# Reading an antibody interface on a Caenorhabditis ubiquitin-like domain

A glutamate on one of the target's strands sits between the two chains of the starting antibody, with an arginine from each reaching toward it. The target is a ubiquitin-like domain-containing protein from Caenorhabditis, and the binder is an Fv with a heavy chain (HC) and a light chain (LC). All structures and binding effects here are computed rather than measured, and may be mistaken.

Target sequence: MSTPVPSPMDPLNRIIINVEGLGNFAEKYLFHPDLSIAKLLIRVACDLGRPLEHLCFMFNGIVIEGTETPNELGIKYDDEIEVILIYKRPVAIK

Starting design: VH: DVQLQESGPSLVKPSQTLSLTCSVTGDSIRRGRWSWIRKFPGNRLEYMGYVARRGRTYYNPSLKSRISITRDTSKNQYYLDLNSVTTEDTATYYCANLSKYYWGQGTLVTVSA VL: DIVLTQSPATLSVTPGNSVSLSCRASQSVRFFLHWYQQKSHESPRLLIKYTYQLESGIPSRFSGSGSGTDFTLSINSVETEDFGMYFCQQRYNRSYTFGGGTKLEIK

Predicted starting complex, target first:
Amino acid sequence: MSTPVPSPMDPLNRIIINVEGLGNFAEKYLFHPDLSIAKLLIRVACDLGRPLEHLCFMFNGIVIEGTETPNELGIKYDDEIEVILIYKRPVAIK
Amino acid sequence: DVQLQESGPSLVKPSQTLSLTCSVTGDSIRRGRWSWIRKFPGNRLEYMGYVARRGRTYYNPSLKSRISITRDTSKNQYYLDLNSVTTEDTATYYCANLSKYYWGQGTLVTVSA
Amino acid sequence: DIVLTQSPATLSVTPGNSVSLSCRASQSVRFFLHWYQQKSHESPRLLIKYTYQLESGIPSRFSGSGSGTDFTLSINSVETEDFGMYFCQQRYNRSYTFGGGTKLEIK
């Protein structure tokens, strides 16, 4: 409670990005804000034990396509990304 | 378990500010997006906006000059202020988290002279 | 804003019969479409998330289908507890919008 707030910037200019979703998943990631966010998404998929194609990520309610950087998305230190699980759609049966 | 409870006046006069509080128990508002939604007579639902981590906000453009959503993480509460109300703002107001699918019970606010 | 148009506005059905409720979006929302049920004086209850994912505790007679702009909520063998309002909601972008609703009522 009385401890100082940690520095918002890593000496290598990395930021903390929070990823939450799928009920109980909540993890913190150090990530360089000018790298392709795809590398972060792959790490999250690995940590979840799910193929990346089963997951969708959103920042501020906007889908992350995977080609962006945190800076391009406007992600700042300690911001939060939501991860959601997608399934294949059922085939329509008549 | 998680509960969201709206509180505030049930009657507001035109041109005044409608102010509501959402009290959250069982989860922390420090994370996620915490929203206000309203349901008009006739069952039309309107998303009003959210407040999120770092105090980030989003407001429905139809309300942008009149709405403010703020939070107090030490009280685990977030707030709606809607300025310059008219009778068209009469609705049931819900606090909600649409990522975790939490909804409050709703509170009817009537705007009437 | 993405407009969600639900049809029909009212659907009268005899319990035991099956129904389909339509939700159409003014532009693609991909699979980011949820279905809610709301009974009088209650908060909305999530039924289906992301087009077809049945929420825990929801009976399997509910199912969802569609993609992009055209979505359907299906209820097989409607039970008396199913009567009420049904809303679709998109979360493709942060300007979340809701459909106008379909009232499911007893015939």

Residues are numbered sequentially along each chain, not by an antibody convention, and those without an HC or LC label belong to the target.

That glutamate is Glu82, paired with HC Arg33 and LC Arg91. Other HC arginines face the acidic Glu20, Asp78, Asp79 and Glu80, while LC aromatic rings cover a hydrophobic patch of Cys56, Val63, Ile84 and Ile86. Each candidate is built on the current lead, initially the starting design, and compared with it.

## The hydrophobic patch and the acidic strands

The first candidate has leucine in place of LC Phe31 and methionine in place of LC Phe32, both in CDR-L1. It is expected to bind more tightly than the starting design. LC Leu31 rests against Ile86, as the ring did. LC Met32 keeps the contacts with Cys56 and Val63 and also reaches Ile86. A flexible chain may follow this surface better than a rigid ring, though the two changes cannot be judged separately. This becomes the current lead.

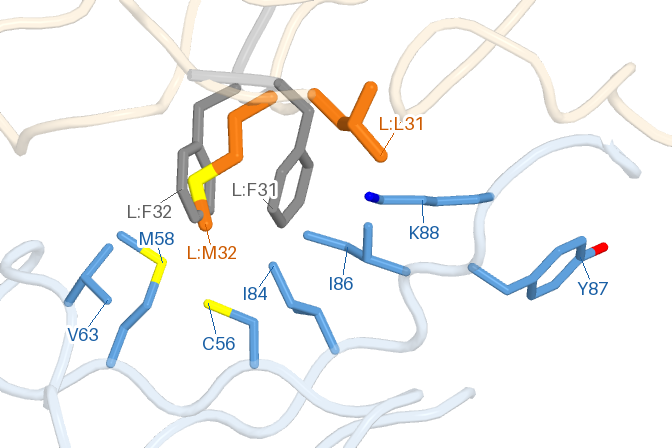
Leucine and methionine in place of LC Phe31 and Phe32 near Cys56, Val63 and Ile86, with old side chains gray, new ones orange and target residues blue. Throughout, dashed lines are the polar contacts of just the one model drawn; the text counts only contacts that most of the models share.

With glutamine in place of HC Arg33 and arginine in place of HC Lys100, the next candidate is predicted to bind more strongly. HC Gln33 gives up the salt bridge to Glu82 and only grazes Asn60 and Gly61. HC Arg100 pairs with Glu20, whereas the lysine merely brushed Gly23. Elsewhere, HC Arg54 settles against Asp78 and LC Met32 against Met58, while HC Arg31 loses its packing on Glu20. Positive charge may be better distributed this way, since Glu82 still has LC Arg91. Both changes are carried forward.

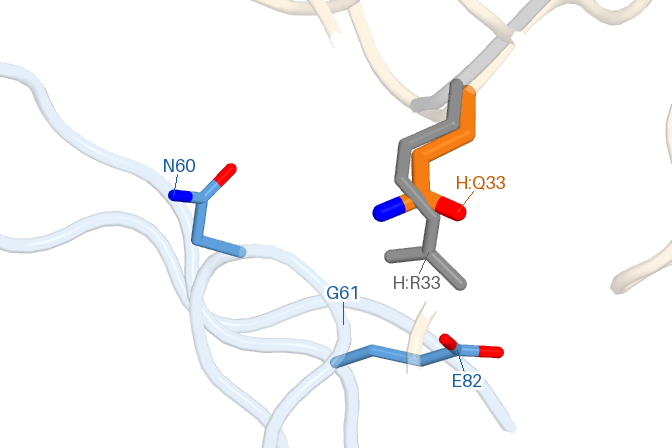
Glutamine in place of HC Arg33, with Asn60, Gly61 and Glu82.

Modeling suggests that, with tryptophan in place of LC Tyr50 and aspartate in place of LC Asn93, the binder retains its affinity. The larger ring covers the same Ile84 and Ile86, and LC Asp93 stays at the fringe of Gly61. HC Arg53 gains a salt bridge to Glu80, without evident benefit. Neither change is kept.

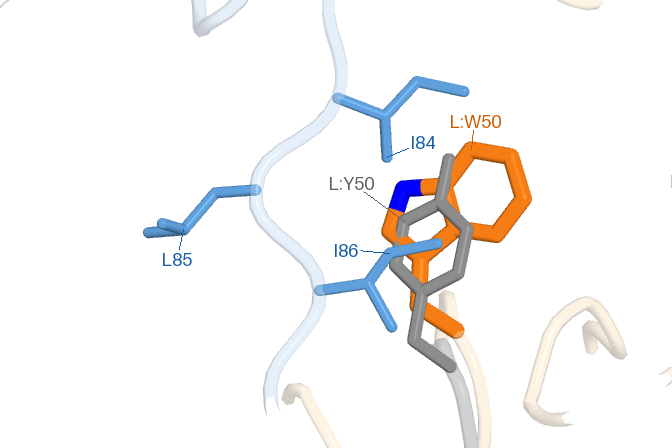
Tryptophan in place of LC Tyr50, with Ile84, Leu85 and Ile86.

## The Asn60 loop

Glutamine in place of LC Asn93, on its own, is expected to give tighter binding than the current lead. The longer amide only skims Gly61 and Ile62, but its neighbor LC Arg94 now lies against Asn60 and hydrogen-bonds to both its side chain and its backbone. The benefit therefore seems indirect, perhaps a better seating of CDR-L3. This candidate takes over as the current lead.

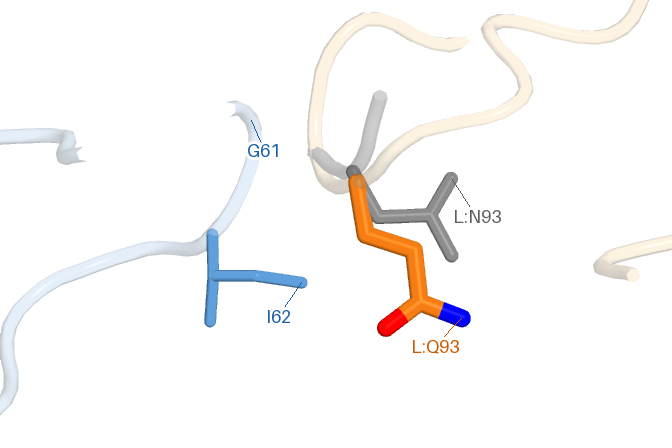
Glutamine in place of LC Asn93, with Gly61 and Ile62.

A candidate with asparagine in place of HC Tyr50 and leucine in place of HC Ser99 is predicted to bind less strongly. The tyrosine hydrogen-bonds to the side chain and backbone of Asn60, which the shorter asparagine fails to reach. Leucine replaces a hydrogen bond to Glu82 with nonpolar contact, a doubtful match for a carboxylate. LC Arg94 also loses its backbone hydrogen bond to Gly61. Either change could be responsible, and both are dropped.

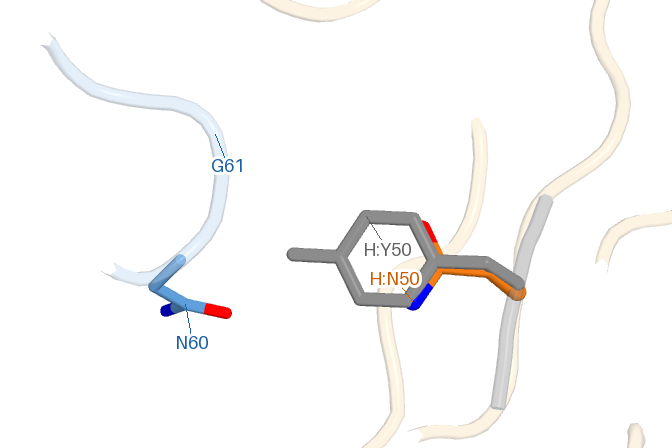
Asparagine in place of HC Tyr50, with Asn60 and Gly61.

## Around the heavy-chain loops

With threonine in place of HC Arg30 and phenylalanine in place of HC Tyr101, modeling indicates that affinity holds steady. Neither position makes lasting contact with the target, before or after. The hydrogen bond from HC Ser99 to Glu82 and the contact of LC Met32 with Ile86 lapse at no apparent cost. The current lead stays.

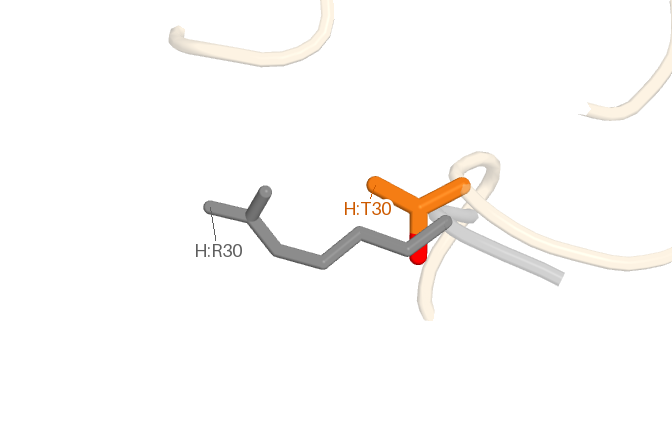
Threonine in place of HC Arg30, with no target residue close enough to draw.

Aspartate in place of HC Gly55, together with glycine in place of HC Ser99, gives a candidate expected to bind about as well as the current lead. HC position 55 stays clear of the target, which may explain why a negative charge is tolerated in a loop facing acidic residues. Glycine cannot supply serine's side-chain hydrogen bond to Glu82. Meanwhile, HC Arg31 gains contact with Ala26, and HC Arg53 pairs with Glu80. The changes are not adopted.

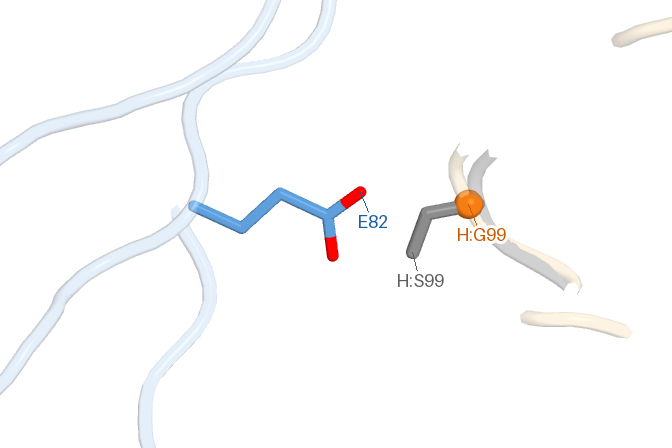
Glycine in place of HC Ser99, with Glu82.

## The isoleucines, the Asp78 loop and Glu82

The candidate with aspartate in place of LC Tyr50 is predicted to bind far less strongly. The tyrosine ring lies across Ile84 and Ile86, but with aspartate the complex has no reliable predicted arrangement, so new contacts cannot be read. A short, charged side chain would plausibly leave the isoleucines uncovered and be costly to bury beside them. The tyrosine stays.

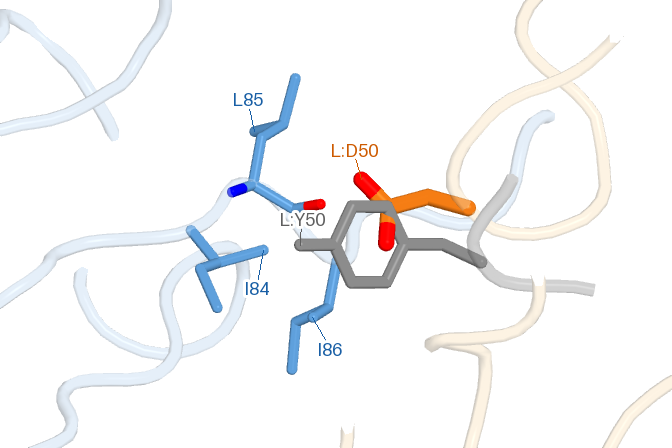
Aspartate in place of LC Tyr50, with Ile84, Leu85 and Ile86.

Modeling suggests that, with lysine in place of HC Arg53 and threonine in place of LC Arg94, the binder loses much of its affinity. Lysine preserves the salt bridge and backbone hydrogen bond to Asp78 and the contact with Glu80, but no longer touches Asn18. Threonine keeps only a hydrogen bond to the Asn60 backbone, surrendering the rest of arginine's hold on Asn60 and Gly61. HC Tyr50 also loses its bond to that backbone, and HC Arg54 its packing on Asp79. The loosened Asn60 loop is a plausible cause, though lysine may contribute. Both changes are set aside.

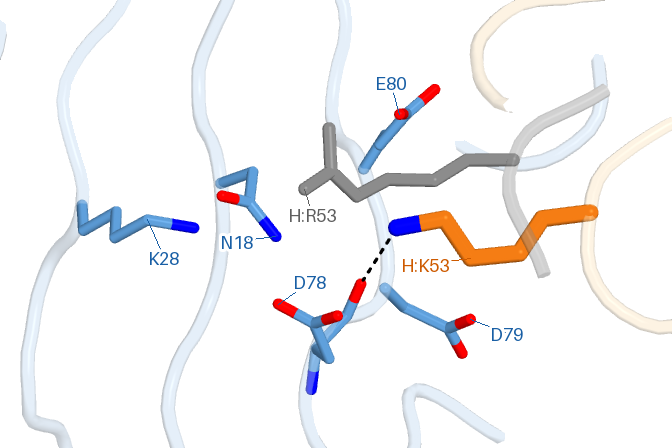
Lysine in place of HC Arg53, with Asn18, Lys28, Asp78, Asp79 and Glu80.

With glutamine in place of LC Arg91 and methionine in place of LC Tyr92, the binder is expected to hold the target much less tightly. In the current lead, LC Arg91 forms a salt bridge with Glu82 and LC Tyr92 leans on Val63. The candidate yields no trustworthy model of the complex. With HC Arg33 already gone, Glu82 may be left without a countercharge, but the lost ring could matter too. Neither change is kept.

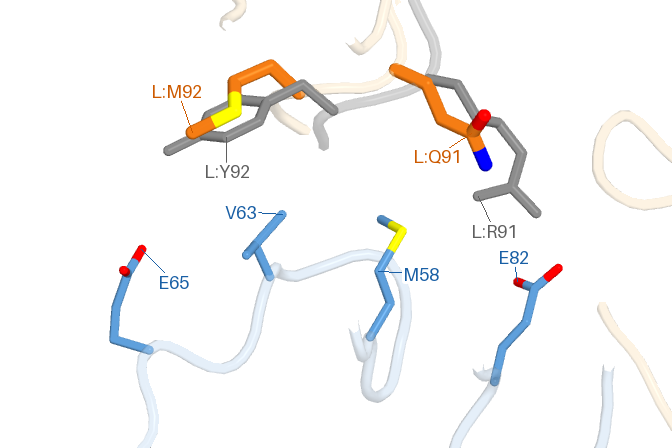
Glutamine and methionine in place of LC Arg91 and Tyr92, with Met58, Val63, Glu65 and Glu82.

With glycine in place of HC Ser99, now alone, the candidate is predicted to bind as strongly as the current lead. The hydrogen bond to Glu82 disappears, and LC Tyr52 picks up contact with Arg89. The serine's bond thus looks dispensable, which points the earlier loss with HC Asn50 and HC Leu99 toward the missing tyrosine or leucine's bulk. The current lead is unchanged.

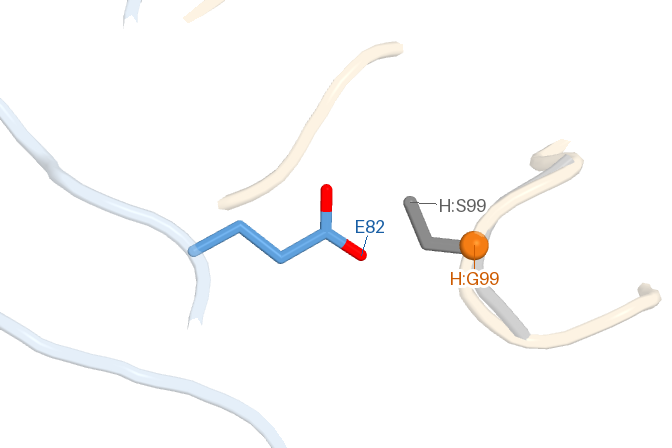
Glycine in place of HC Ser99, beside Glu82.

## Across the two chains

With lysine in place of LC Arg30 and methionine in place of LC Tyr50, the modeled affinity is maintained. Lysine preserves the salt bridge to Glu65, and methionine covers Ile84 and Ile86. Since tyrosine, tryptophan and methionine all appear to serve at LC position 50 while aspartate does not, nonpolar bulk seems to matter more than aromaticity. This candidate does not displace the current lead.

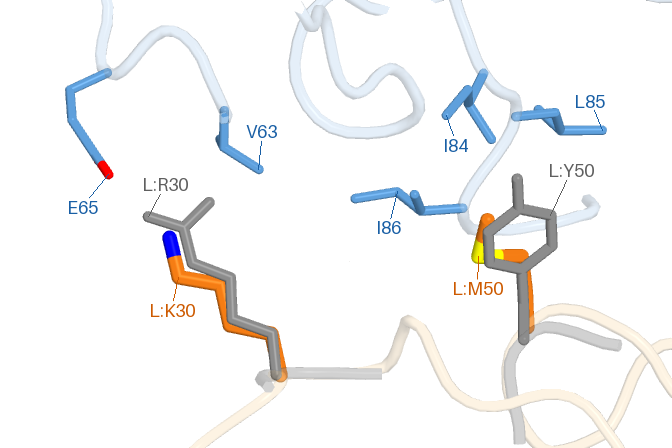
Lysine and methionine in place of LC Arg30 and Tyr50, with Val63, Glu65, Ile84 and Ile86.

Tyrosine in place of HC Arg53, with asparagine in place of LC Tyr96, gives a candidate expected to bind less tightly. HC Tyr53 hydrogen-bonds to Asp78 and touches Asp79, but cannot form a salt bridge. LC position 96 loses a faint contact with Gly61. HC Arg30 and HC Arg31 take up bonds to Asp78, yet HC Arg54 loses its packing on both aspartates, and LC Met32 leaves Met58. Removing positive charge from beside this acidic loop is a reasonable but unproven explanation. Both changes are discarded.

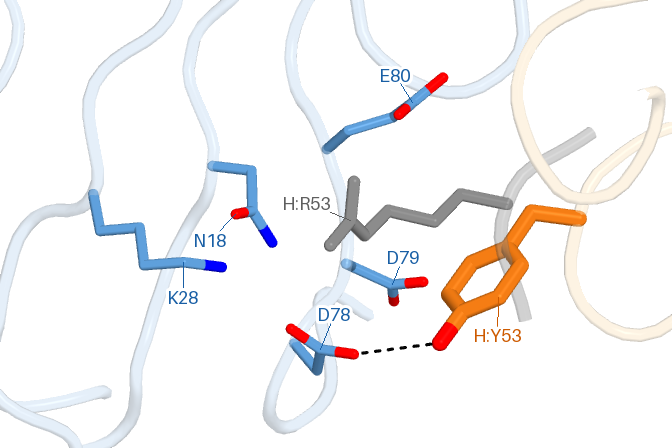
Tyrosine in place of HC Arg53, with Asn18, Lys28, Asp78, Asp79 and Glu80.

By itself, phenylalanine in place of HC Tyr101 is predicted to leave binding as strong as before. Neither ring engages the target steadily, and the bond from HC Ser99 to Glu82 again lapses without evident penalty. The change is not taken up.

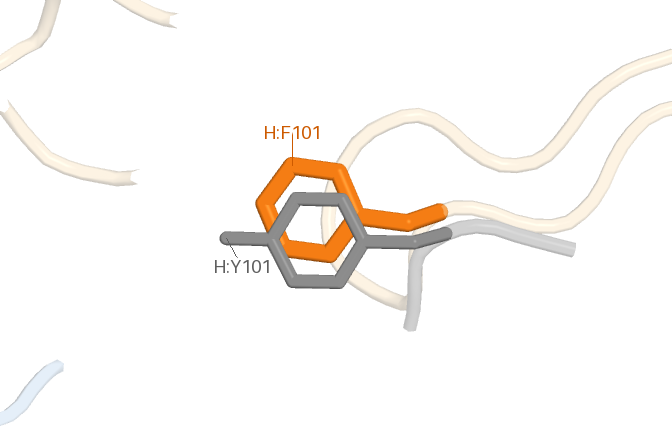
Phenylalanine in place of HC Tyr101, with no target residue near enough to show.

Modeling suggests that, with lysine in place of HC Arg31 and arginine in place of LC Met32, the binder suffers a large loss of affinity. In the current lead, HC Arg31 pairs with Glu20, and LC Met32 nestles among Cys56, Met58, Val63 and Ile86. No dependable binding geometry emerges for the candidate. A charge should fit that nonpolar patch poorly, but the lysine cannot be excluded as a cause. The current lead stands.

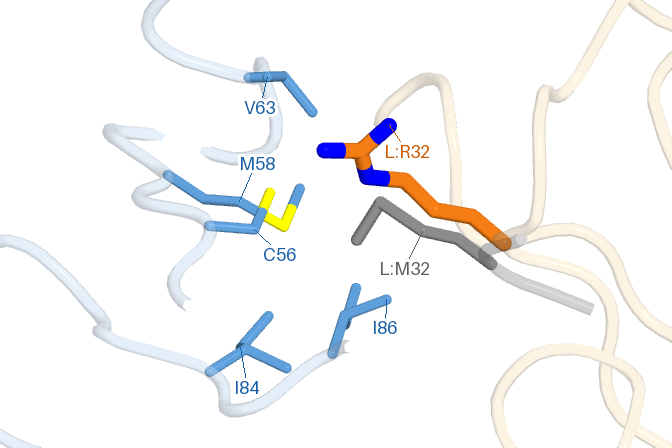
Arginine in place of LC Met32, laid onto the earlier design's pose, with Cys56, Met58, Val63, Ile84 and Ile86.

With threonine in place of HC Arg30, alone, the candidate is expected to bind as well as the current lead. Neither side chain has a stable target partner, so this arginine's charge seems to add little. The change is not carried forward.

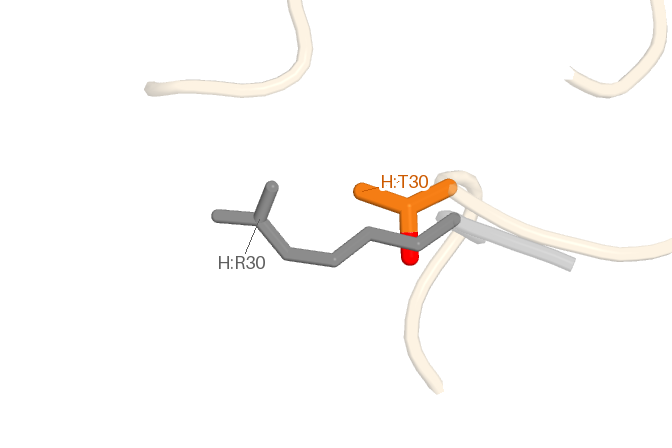
Threonine in place of HC Arg30, with no target residue within drawing range.

A candidate with lysine in place of HC Arg31 and leucine in place of LC Gln53 is predicted to bind much less strongly. Lysine keeps the salt bridge to Glu20 and packs against it, while leucine loses glutamine's light touch on Leu85, Ile86 and Tyr87. LC Arg30 parts from Glu65, and LC Met32 from Met58. These shifts hardly explain so large a drop. Both candidates with HC Lys31 fare poorly, which makes it suspect, but it is never tested alone. Neither change is kept.

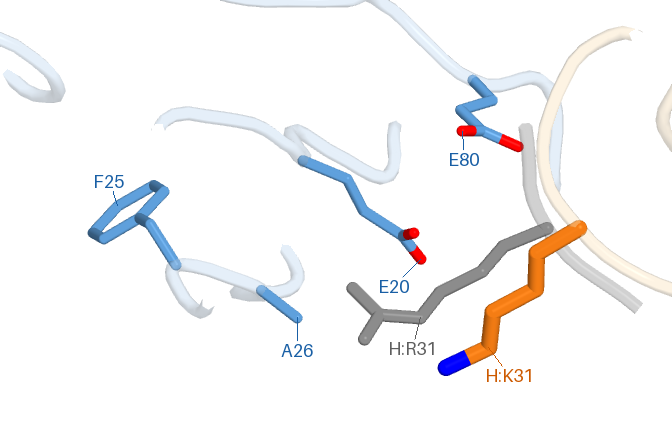
Lysine in place of HC Arg31, with Glu20, Phe25, Ala26 and Glu80.

## The whole interface

The best design overall carries HC Gln33, HC Arg100, LC Leu31, LC Met32 and LC Gln93. It is predicted to bind far better than the starting design, with a confidently modeled interface. In this model, HC Arg100 hydrogen-bonds to the Gly23 backbone, leaving Glu20 to HC Arg31.

Final design: VH: DVQLQESGPSLVKPSQTLSLTCSVTGDSIRRGQWSWIRKFPGNRLEYMGYVARRGRTYYNPSLKSRISITRDTSKNQYYLDLNSVTTEDTATYYCANLSRYYWGQGTLVTVSA VL: DIVLTQSPATLSVTPGNSVSLSCRASQSVRLMLHWYQQKSHESPRLLIKYTYQLESGIPSRFSGSGSGTDFTLSINSVETEDFGMYFCQQRYQRSYTFGGGTKLEIK

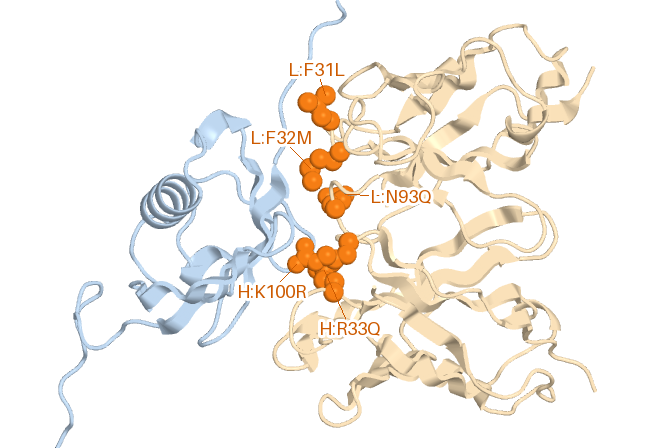
The final complex, with the target pale blue, the binder pale orange and side chains that differ from the start as orange spheres.

The predictions favor positive charge opposite the target's carboxylates: HC Arg31 at Glu20, HC Arg53, HC Arg54 and HC Arg56 at Asp78 and Asp79, LC Arg91 at Glu82, and arginine or lysine at LC position 30 for Glu65. At the Asn60 loop, they favor long hydrogen-bonding side chains, HC Tyr50 and LC Arg94, with LC Gln93 alongside. Over the hydrophobic patch, they favor LC Leu31, LC Met32, LC Tyr92 and a large, mostly nonpolar residue at LC position 50. HC positions 30 and 101 appear forgiving, and HC position 99 accepts glycine.

They argue most clearly against aspartate facing Ile84 and Ile86. On the weaker evidence of paired changes, they also discourage charge at LC position 32, shorter side chains at the Asn60 loop, neutral replacements for HC Arg53 or LC Arg91, and assuming that lysine can stand in for HC Arg31 or HC Arg53.